Client: The target is a periplasmic heavy metal sensor from bacteria.
Target sequence: MTQVLELTELQTAAIFPELNRAEKDKAELQRQLAAEIRSLRQLIKEGPARDEEFESRVGRVRELRQKIQERDQAFENFLFSQLTSIQKARYIIFSLEFNRAIMERAQHLRQAGQKIK
Starting binder, which serves as the first parent: DKDDYSFFADYALDIIKKNSESSALFLIRLMLSKLNQVKVEEDLDPETREFFKKQAKLAEKLAKRLEKKLS

A model of the two together, with the target as the first chain:
């Protein structure tokens, strides 16, 4: 389960403005990525398309995913500059546990859908 | 199944129980970020995509409530 993460008032004042910026930047990149994925799905389904068009679209998808990863890394680097060692550990455990919960729930829902309830 | 749809709500309530309001807000916003990423980056069937969309909406509501309490 989640560990207690006790941010001081000073930490909060430093972290939330950068969190707001990271969320804004990431949301824009995610909107672009979603649009590109939708376009790629349509091309696969309906278009006669040349190999170079698929390669171009795959390249843009990979670039956007990389940019999102880089923005996440930049936020984490900033966050770690503000956290104590125990807070960093708690953040890492929270992140790992929640990522696991997401993957387990996604797999559970896929299995339920495959059984055709 | 109602247990499926309550899972992340229970997770968020546990966060609120175990942390100060500002720390809970931070963690719930991180949770929202991860849920939004799954919606976009994973090749999900429509039912699973809708589930994560609803969970992200719930996380957003909880974050707004906490922001209001802190303002």
């Amino acid at each position: 389960m989640t560990q207690v993460l006790e941010l001081t008032e000073l930490q909060t004042a430093a972290i939330f403005p950068e969190l707001n910026r990271a969320e804004k930047d990431k949301a824009e990149l995610q909107r672009q990525l979603a649009a590109e994925i939708r376009s790629l799905r349509q091309l696969i389904k309906e278009g006669p398309a040349r190999d170079e068009e698929f390669e171009s679209r795959v390249g843009r998808v990979r670039e956007l995913r990389q940019k999102i990863q880089e923005r996440d890394q930049a936020f984490e680097n900033f966050l770690f500059s503000q956290l104590t060692s125990i807070q960093k550990a708690r953040y890492i455990i929270f992140s790992l546990e929640f990522n696991r919960a997401i993957m387990e729930r996604a797999q559970h829902l896929r299995q339920a859908g495959q059984k055709i309830k | 199944d109602k247990d499926d749809y309550s899972f992340f709500a229970d997770y968020a309530l546990d966060i609120i129980k175990k942390n100060s309001e500002s720390s809970a807000l931070f963690l719930i916003r991180l949770m929202l970020s991860k849920l939004n990423q799954v919606k976009v980056e994973e090749d999900l069937d429509p039912e699973t995509r809708e589930f994560f969309k609803k969970q992200a909406k719930l996380a957003e509501k909880l974050a707004k409530r906490l922001e209001k309490k802190l303002s």
Every effect on binding described here comes from a structure prediction model, not from a laboratory experiment. The first variant has three substitutions on the binder's second helix: isoleucine in place of Phe26, aspartate in place of Ser33 and isoleucine in place of Leu35. Summarise the binding consequence for the target.

Consultant: Reduced binding, by prediction, so the parent stays as it is. Phe26 fills a greasy pocket formed by the target's Leu5, Leu7, Ile15, Phe16, Leu19, Phe75 and Leu79. Ile26 keeps only Leu7, Ile15 and Phe16, and adds Thr12. Asp33 turns a hydrogen bond with the target's Lys26 into a salt bridge but sits near Asp72, a like charge. Ile35 keeps Phe98 and loses Ile102. The smaller side chain at 26 probably fills the pocket less well, though the three changes can't be separated.

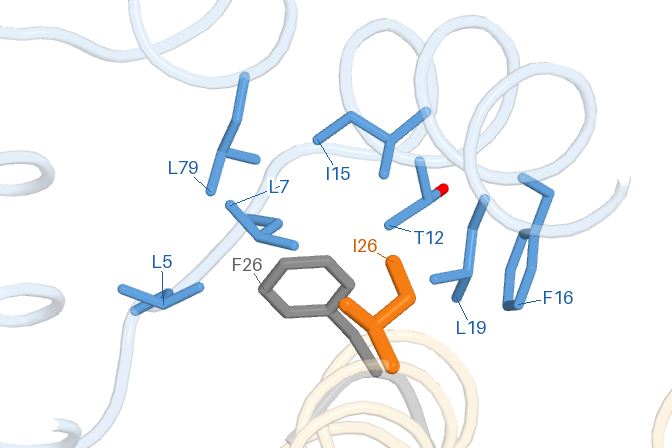
Isoleucine in place of the binder's Phe26, with the old side chain gray, the new one orange and target residues Leu5, Leu7, Thr12, Ile15, Phe16, Leu19 and Leu79 blue. Here and below, any dashes link polar atoms that lie close in one sampled model; the discussion ignores those that don't recur across predictions.

Client: Next, tyrosine in place of Phe52, on the third helix. What is your best estimate: does it strengthen, weaken or preserve binding?

Consultant: It preserves binding, by this estimate, and the parent is unchanged. Phe52 packs against the target's Ile102 and Ala106. Tyr52 keeps both contacts, and its side chain also hydrogen-bonds to the backbone of those same residues. The aromatic ring seems to be what matters here, with the added hydroxyl tolerated but not rewarded.

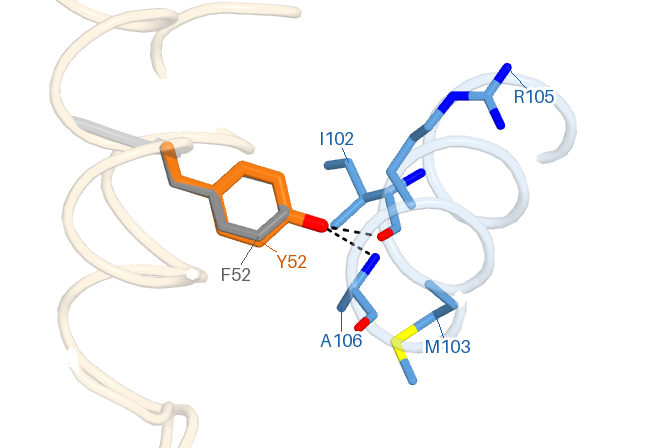
Tyrosine in place of the binder's Phe52, near target residues Ile102, Met103, Arg105 and Ala106.

Client: Now isoleucine in place of Leu30, mid-way along the second helix. Will it let the binder engage the target more strongly?

Consultant: Yes, more strongly, according to the prediction, and Ile30 joins the parent. Both side chains pack on the target's Tyr91 and Phe94. The neighbouring Phe26 now touches Tyr91 too, while Tyr11 lets go of Thr2. Leucine and isoleucine are equally greasy and the same size, so the gain probably reflects a better fit of shape; the contacts say little more.

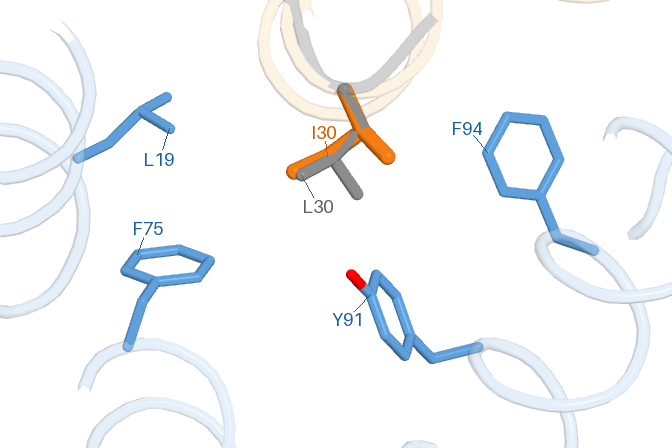
Isoleucine in place of the binder's Leu30, with target residues Leu19, Phe75, Tyr91 and Phe94.

Client: This variant pairs asparagine in place of Lys18, at the end of the first helix, with tryptophan in place of Phe51, on the third. True or false: it makes the binder a weaker binder of the target.

Consultant: False; predicted binding barely shifts, and neither substitution is kept. Lys18 barely reaches the target's Thr2 and Val4, whereas Asn18 packs on Thr2. Trp51 rests on Arg105 and Leu109, just as Phe51 does. Nearby, Asp14 loses its hydrogen bond to Thr2 and Ile15 gains Gln3. One bulky aromatic replacing another at 51 appears to change little.

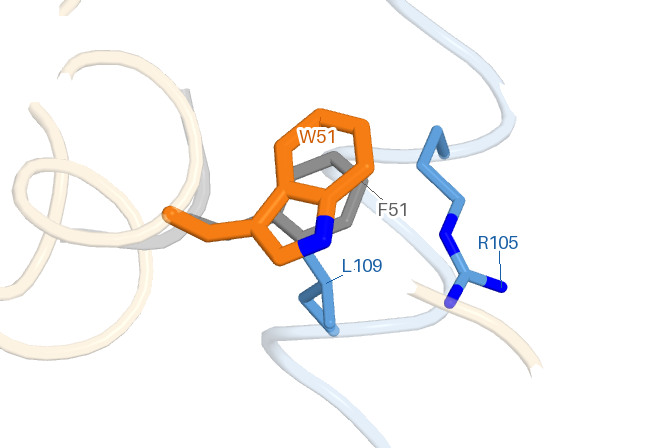
Tryptophan in place of the binder's Phe51, beside target residues Arg105 and Leu109.

Client: Asparagine in place of Lys34, on the second helix. Summarise the binding consequence.

Consultant: Reduced binding is predicted, and Lys34 stays. It hydrogen-bonds to the target's Ser95 and Asn99 while packing along Ser95 and Phe98. Asn34 retains only Phe98. Asparagine is polar too but much shorter, so it probably can't reach the same partners. As this is a single substitution, the loss belongs to position 34.

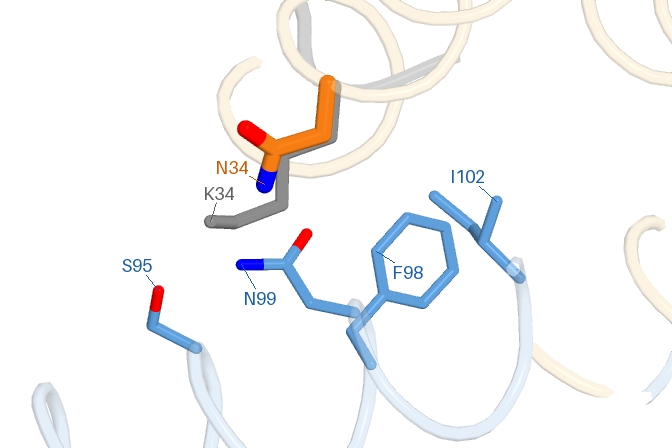
Asparagine in place of the binder's Lys34, with target residues Ser95, Phe98, Asn99 and Ile102.

Client: Three at once: tyrosine in place of Asp4 on the first helix, asparagine in place of Leu25 on the second and arginine in place of Phe52 on the third. Does this strengthen, weaken or preserve binding?

Consultant: It weakens binding, by this estimate, and by a large margin; the parent stands. Asp4 has a salt bridge with the target's Arg105. Tyr4 replaces it with packing on Arg105 and side-chain hydrogen bonds to the backbone of Arg105 and Ala106. Asn25 still packs on Phe16, as Leu25 does. Arg52, however, holds no steady contact where Phe52 covers Ile102 and Ala106. A charged side chain probably suits that greasy patch poorly, but the drop belongs to the set.

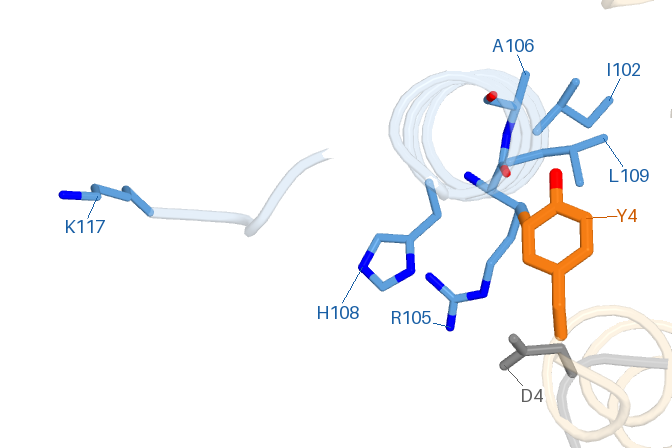
Tyrosine in place of the binder's Asp4, near target residues Ile102, Arg105, Ala106, His108, Leu109 and Lys117.

Client: Another trio: serine in place of Asp4 and tyrosine in place of Phe7, both on the first helix, with aspartate in place of Phe51 on the third. Will the binder engage the target more strongly?

Consultant: Yes, more strongly, as predicted, and all three enter the parent. Ser4 gives up the salt bridge with the target's Arg105, keeping a hydrogen bond from its own backbone. Tyr7 holds Ala101 and adds Arg105. Asp51 forms a new salt bridge with Arg105 and still packs on Leu109. The negative charge at 51 plausibly suits Arg105 and makes up for the one lost at 4, but nothing here isolates any of the three.

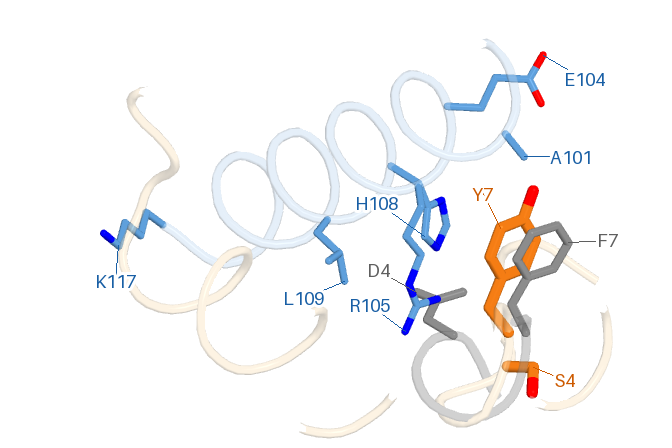
Tyrosine in place of the binder's Phe7 and serine in place of Asp4, with target residues Ala101, Glu104, Arg105, His108, Leu109 and Lys117.

Client: Tyrosine in place of Leu25, on the second helix. True or false: this makes the binder a weaker binder of the target.

Consultant: False; the model expects hardly any shift, and Leu25 remains. Both side chains pack on the target's Phe16 and nothing else changes. An aromatic ring evidently serves about as well as leucine against that phenylalanine.

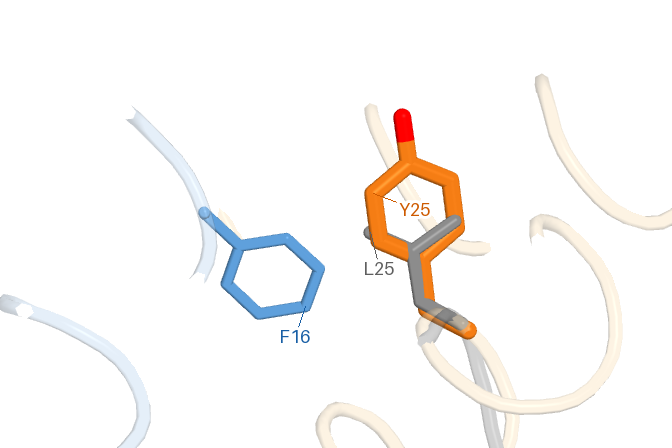
Tyrosine in place of the binder's Leu25, against target residue Phe16.

Client: Glutamine in place of Asn19, in the loop after the first helix, together with methionine in place of Gln55 on the third helix. Summarise the binding consequence.

Consultant: Enhanced binding, by prediction, and both join the parent. The side chain of Asn19 hydrogen-bonds to the backbone of the target's Leu5. That of Gln19 bonds to the backbone of both Gln3 and Leu5, and packs on Val4. Met55 has no steady contact, and Gln55 barely touches Arg105. Ser4 now hydrogen-bonds to Arg105 through its side chain. The longer reach of glutamine is the likelier source of the gain, though the pair was not split.

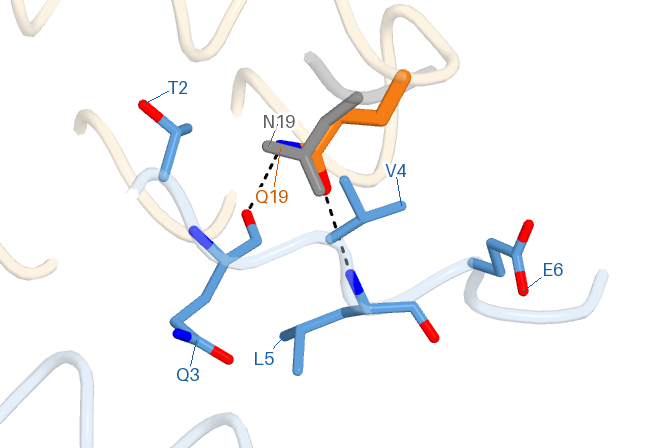
Glutamine in place of the binder's Asn19, along target residues Thr2, Gln3, Val4, Leu5 and Glu6.

Client: On that parent: tyrosine in place of Phe8 on the first helix, valine in place of Leu25 on the second and leucine in place of Phe52 on the third. Strengthens, weakens or preserves?

Consultant: Weakens, by this estimate, and heavily; none is kept. Phe8 packs on the target's Phe98, but Tyr8 leaves it for Arg105. Val25 still meets Phe16. Phe52 covers Ile102, Arg105 and Ala106, while Leu52 barely brushes Ile102. Losing aromatic bulk at 52 may be part of the cause, but the three are not separated.

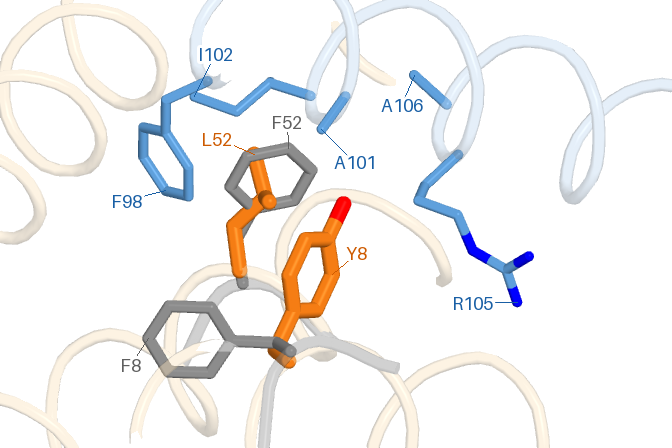
Leucine in place of the binder's Phe52 and tyrosine in place of Phe8, with target residues Phe98, Ala101, Ile102, Arg105 and Ala106.

Client: Threonine in place of Val40, towards the end of the second helix. Will it let the binder engage the target more strongly?

Consultant: No, about as strongly, the model suggests, so Val40 stays. It packs on the target's Leu33 and Ala34, whereas Thr40 packs on Gln30. The two side chains are similar in size, and a greasy contact is exchanged for a more polar one at no clear cost.

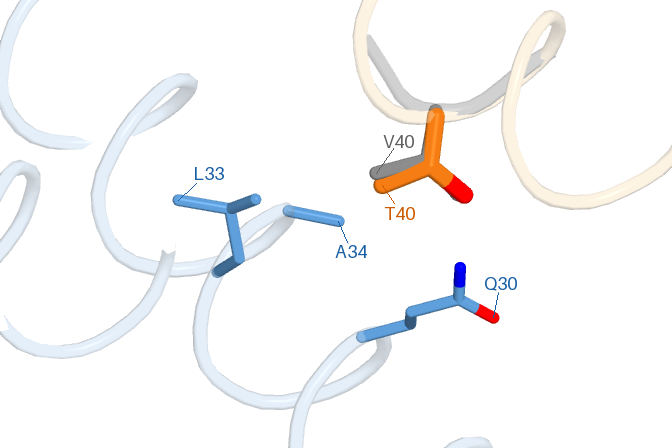
Threonine in place of the binder's Val40, near target residues Gln30, Leu33 and Ala34.

Client: Aspartate in place of Ser33, on the second helix, now with alanine in place of Glu42 in the following loop. True or false: the binder becomes weaker.

Consultant: False; its predicted binding barely moves, and the parent is unchanged. Asp33 again exchanges a hydrogen bond with the target's Lys26 for a salt bridge, and again lies near Asp72. Attraction to one and repulsion from the other may roughly cancel. Ala42 gives up Glu42's packing on Met103.

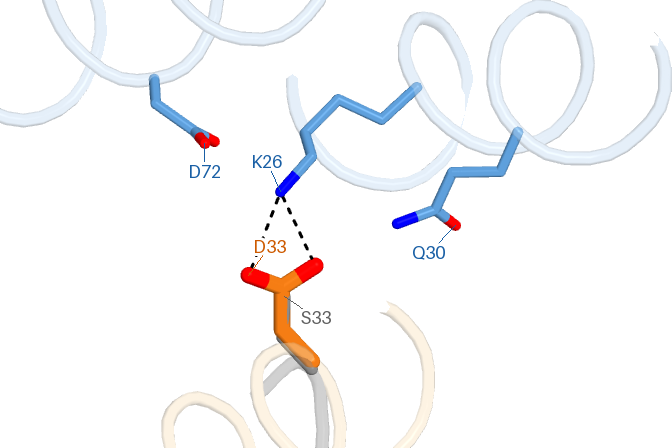
Aspartate in place of the binder's Ser33, with target residues Lys26, Gln30 and Asp72.

Client: Lysine in place of Phe26 and tyrosine in place of Leu27, side by side on the second helix. Summarise the binding consequence.

Consultant: Severely reduced binding, by prediction; both are dropped. In the parent, Phe26 sits in its greasy pocket and Leu27 packs on the target's Leu5 and Phe94. With the pair changed, the model can't place either residue reliably against the target. A positive charge is a likely misfit for the pocket at 26, but Tyr27 may share the blame.

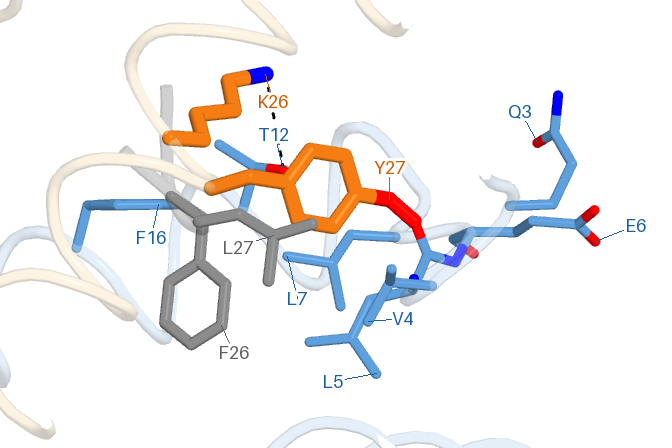
Lysine in place of the binder's Phe26 and tyrosine in place of Leu27, with target residues Gln3, Val4, Leu5, Glu6, Leu7, Thr12 and Phe16.

Client: Methionine in place of Phe26, alone. Does it strengthen, weaken or preserve binding?

Consultant: It preserves binding, by this estimate, though Phe26 stays in the parent. Met26 keeps the target's Leu7, Ile15, Phe16 and Leu79 but loses Leu5, Leu19, Phe75 and Tyr91. A long, flexible, greasy side chain apparently fills enough of the pocket.

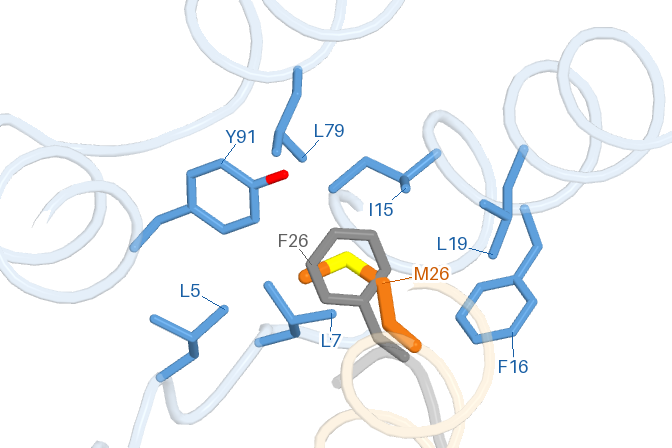
Methionine in place of the binder's Phe26, with target residues Leu5, Leu7, Ile15, Phe16, Leu19, Leu79 and Tyr91.

Client: Tryptophan in place of Phe8 on the first helix, with phenylalanine in place of Leu27 and tyrosine in place of Lys34 on the second. Will the binder engage the target more strongly?

Consultant: No, far less strongly, on the model's reckoning, and the parent holds. Trp8 keeps the target's Phe98. Phe27 keeps Leu5 and Phe94 and adds Gln3. Tyr34 holds Ser95 and Phe98 but loses Asn99, and Phe26 loses Phe16. These modest changes don't explain so large a drop. Added bulk at three places may strain the fit, but that is a guess.

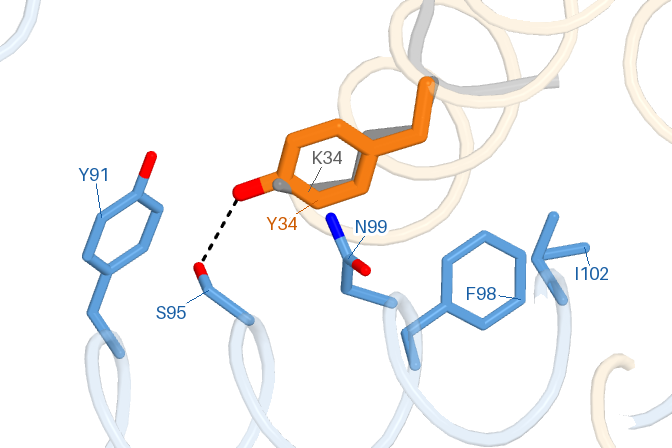
Tyrosine in place of the binder's Lys34, with target residues Tyr91, Ser95, Phe98, Asn99 and Ile102.

Client: Isoleucine in place of Leu25, on the second helix, plus glutamate in place of Asp45, in the loop before the third. True or false: this gives a weaker binder.

Consultant: True, it is predicted to become weaker, and neither is kept. Ile25 still packs on the target's Phe16. Asp45 hydrogen-bonds to His108, and Glu45 finds no steady partner despite carrying the same charge. That lost bond may contribute, but the pair is not separated.

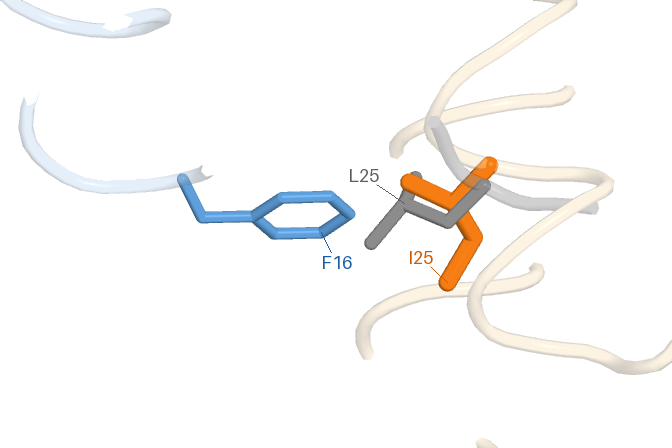
Isoleucine in place of the binder's Leu25, against target residue Phe16.

Client: Aspartate in place of Ser4 on the first helix, with valine in place of Thr48 and lysine in place of Phe52 on the third. Summarise the binding consequence.

Consultant: Greatly reduced binding, by prediction; the parent survives. Asp4 gains a salt bridge with the target's Arg105. Val48 loses Thr48's hydrogen bonds to Arg105 and His108, packing on Ala106 and Leu109 instead. Lys52 barely touches Ile102. The added salt bridge evidently doesn't offset the rest, and a charge at 52 is again a plausible culprit, unproven here.

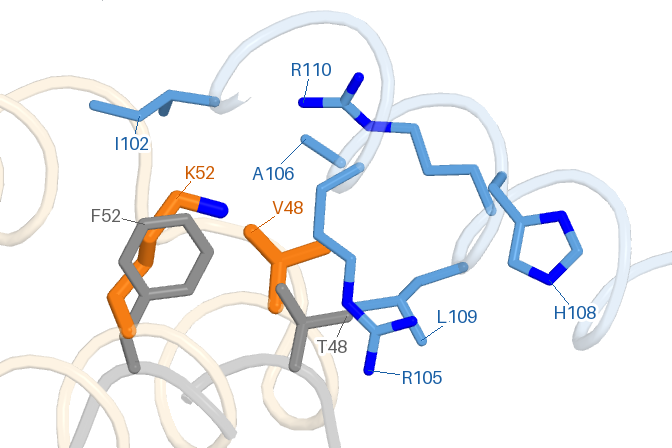
Valine in place of the binder's Thr48 and lysine in place of Phe52, with target residues Ile102, Arg105, Ala106, His108, Leu109 and Arg110.

Client: Which design is the overall best?

Consultant: The parent that has stood since Gln19 and Met55 came in. It also carries Ser4, Tyr7, Ile30 and Asp51, and is predicted to bind far better than the starting binder.
Best design: DKDSYSYFADYALDIIKKQSESSALFLIRIMLSKLNQVKVEEDLDPETREDFKKMAKLAEKLAKRLEKKLS

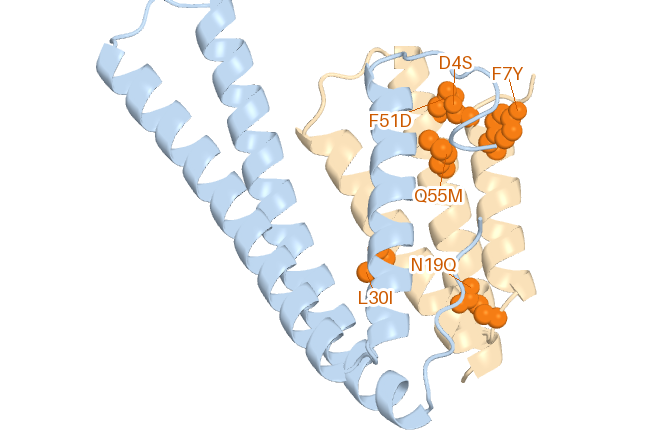
The whole final complex, target pale blue and binder pale orange, with the side chains that differ from the start as orange spheres.

Client: So what does this target want from a binder?

Consultant: The predictions favor a greasy second helix with polar contacts around it. Position 26 needs a large, flexible, greasy side chain for the pocket around the target's Leu7, Ile15 and Phe16. Phenylalanine and methionine both serve, while isoleucine and lysine appear only in losing combinations. Position 30 favors isoleucine over leucine against Tyr91 and Phe94. Position 34 wants lysine's length and polarity to reach Ser95 and Asn99.

Position 52 favors an aromatic ring over Ile102 and Ala106. Tyrosine matches phenylalanine, and leucine, arginine and lysine all sit in variants that lose badly, though never alone. Arg105 seems to welcome an acidic partner at 51, and glutamine at 19 suits the backbone near Leu5, but both arrived with other changes. Position 25 accepts leucine or tyrosine against Phe16, and position 40 tolerates threonine.

What to avoid, then, is charge in the greasy patches and a shortened Lys34. Be cautious too about altering Phe8, Leu27, Asp45 or Thr48: changes there occur only in losing combinations, so their own effects remain unsettled.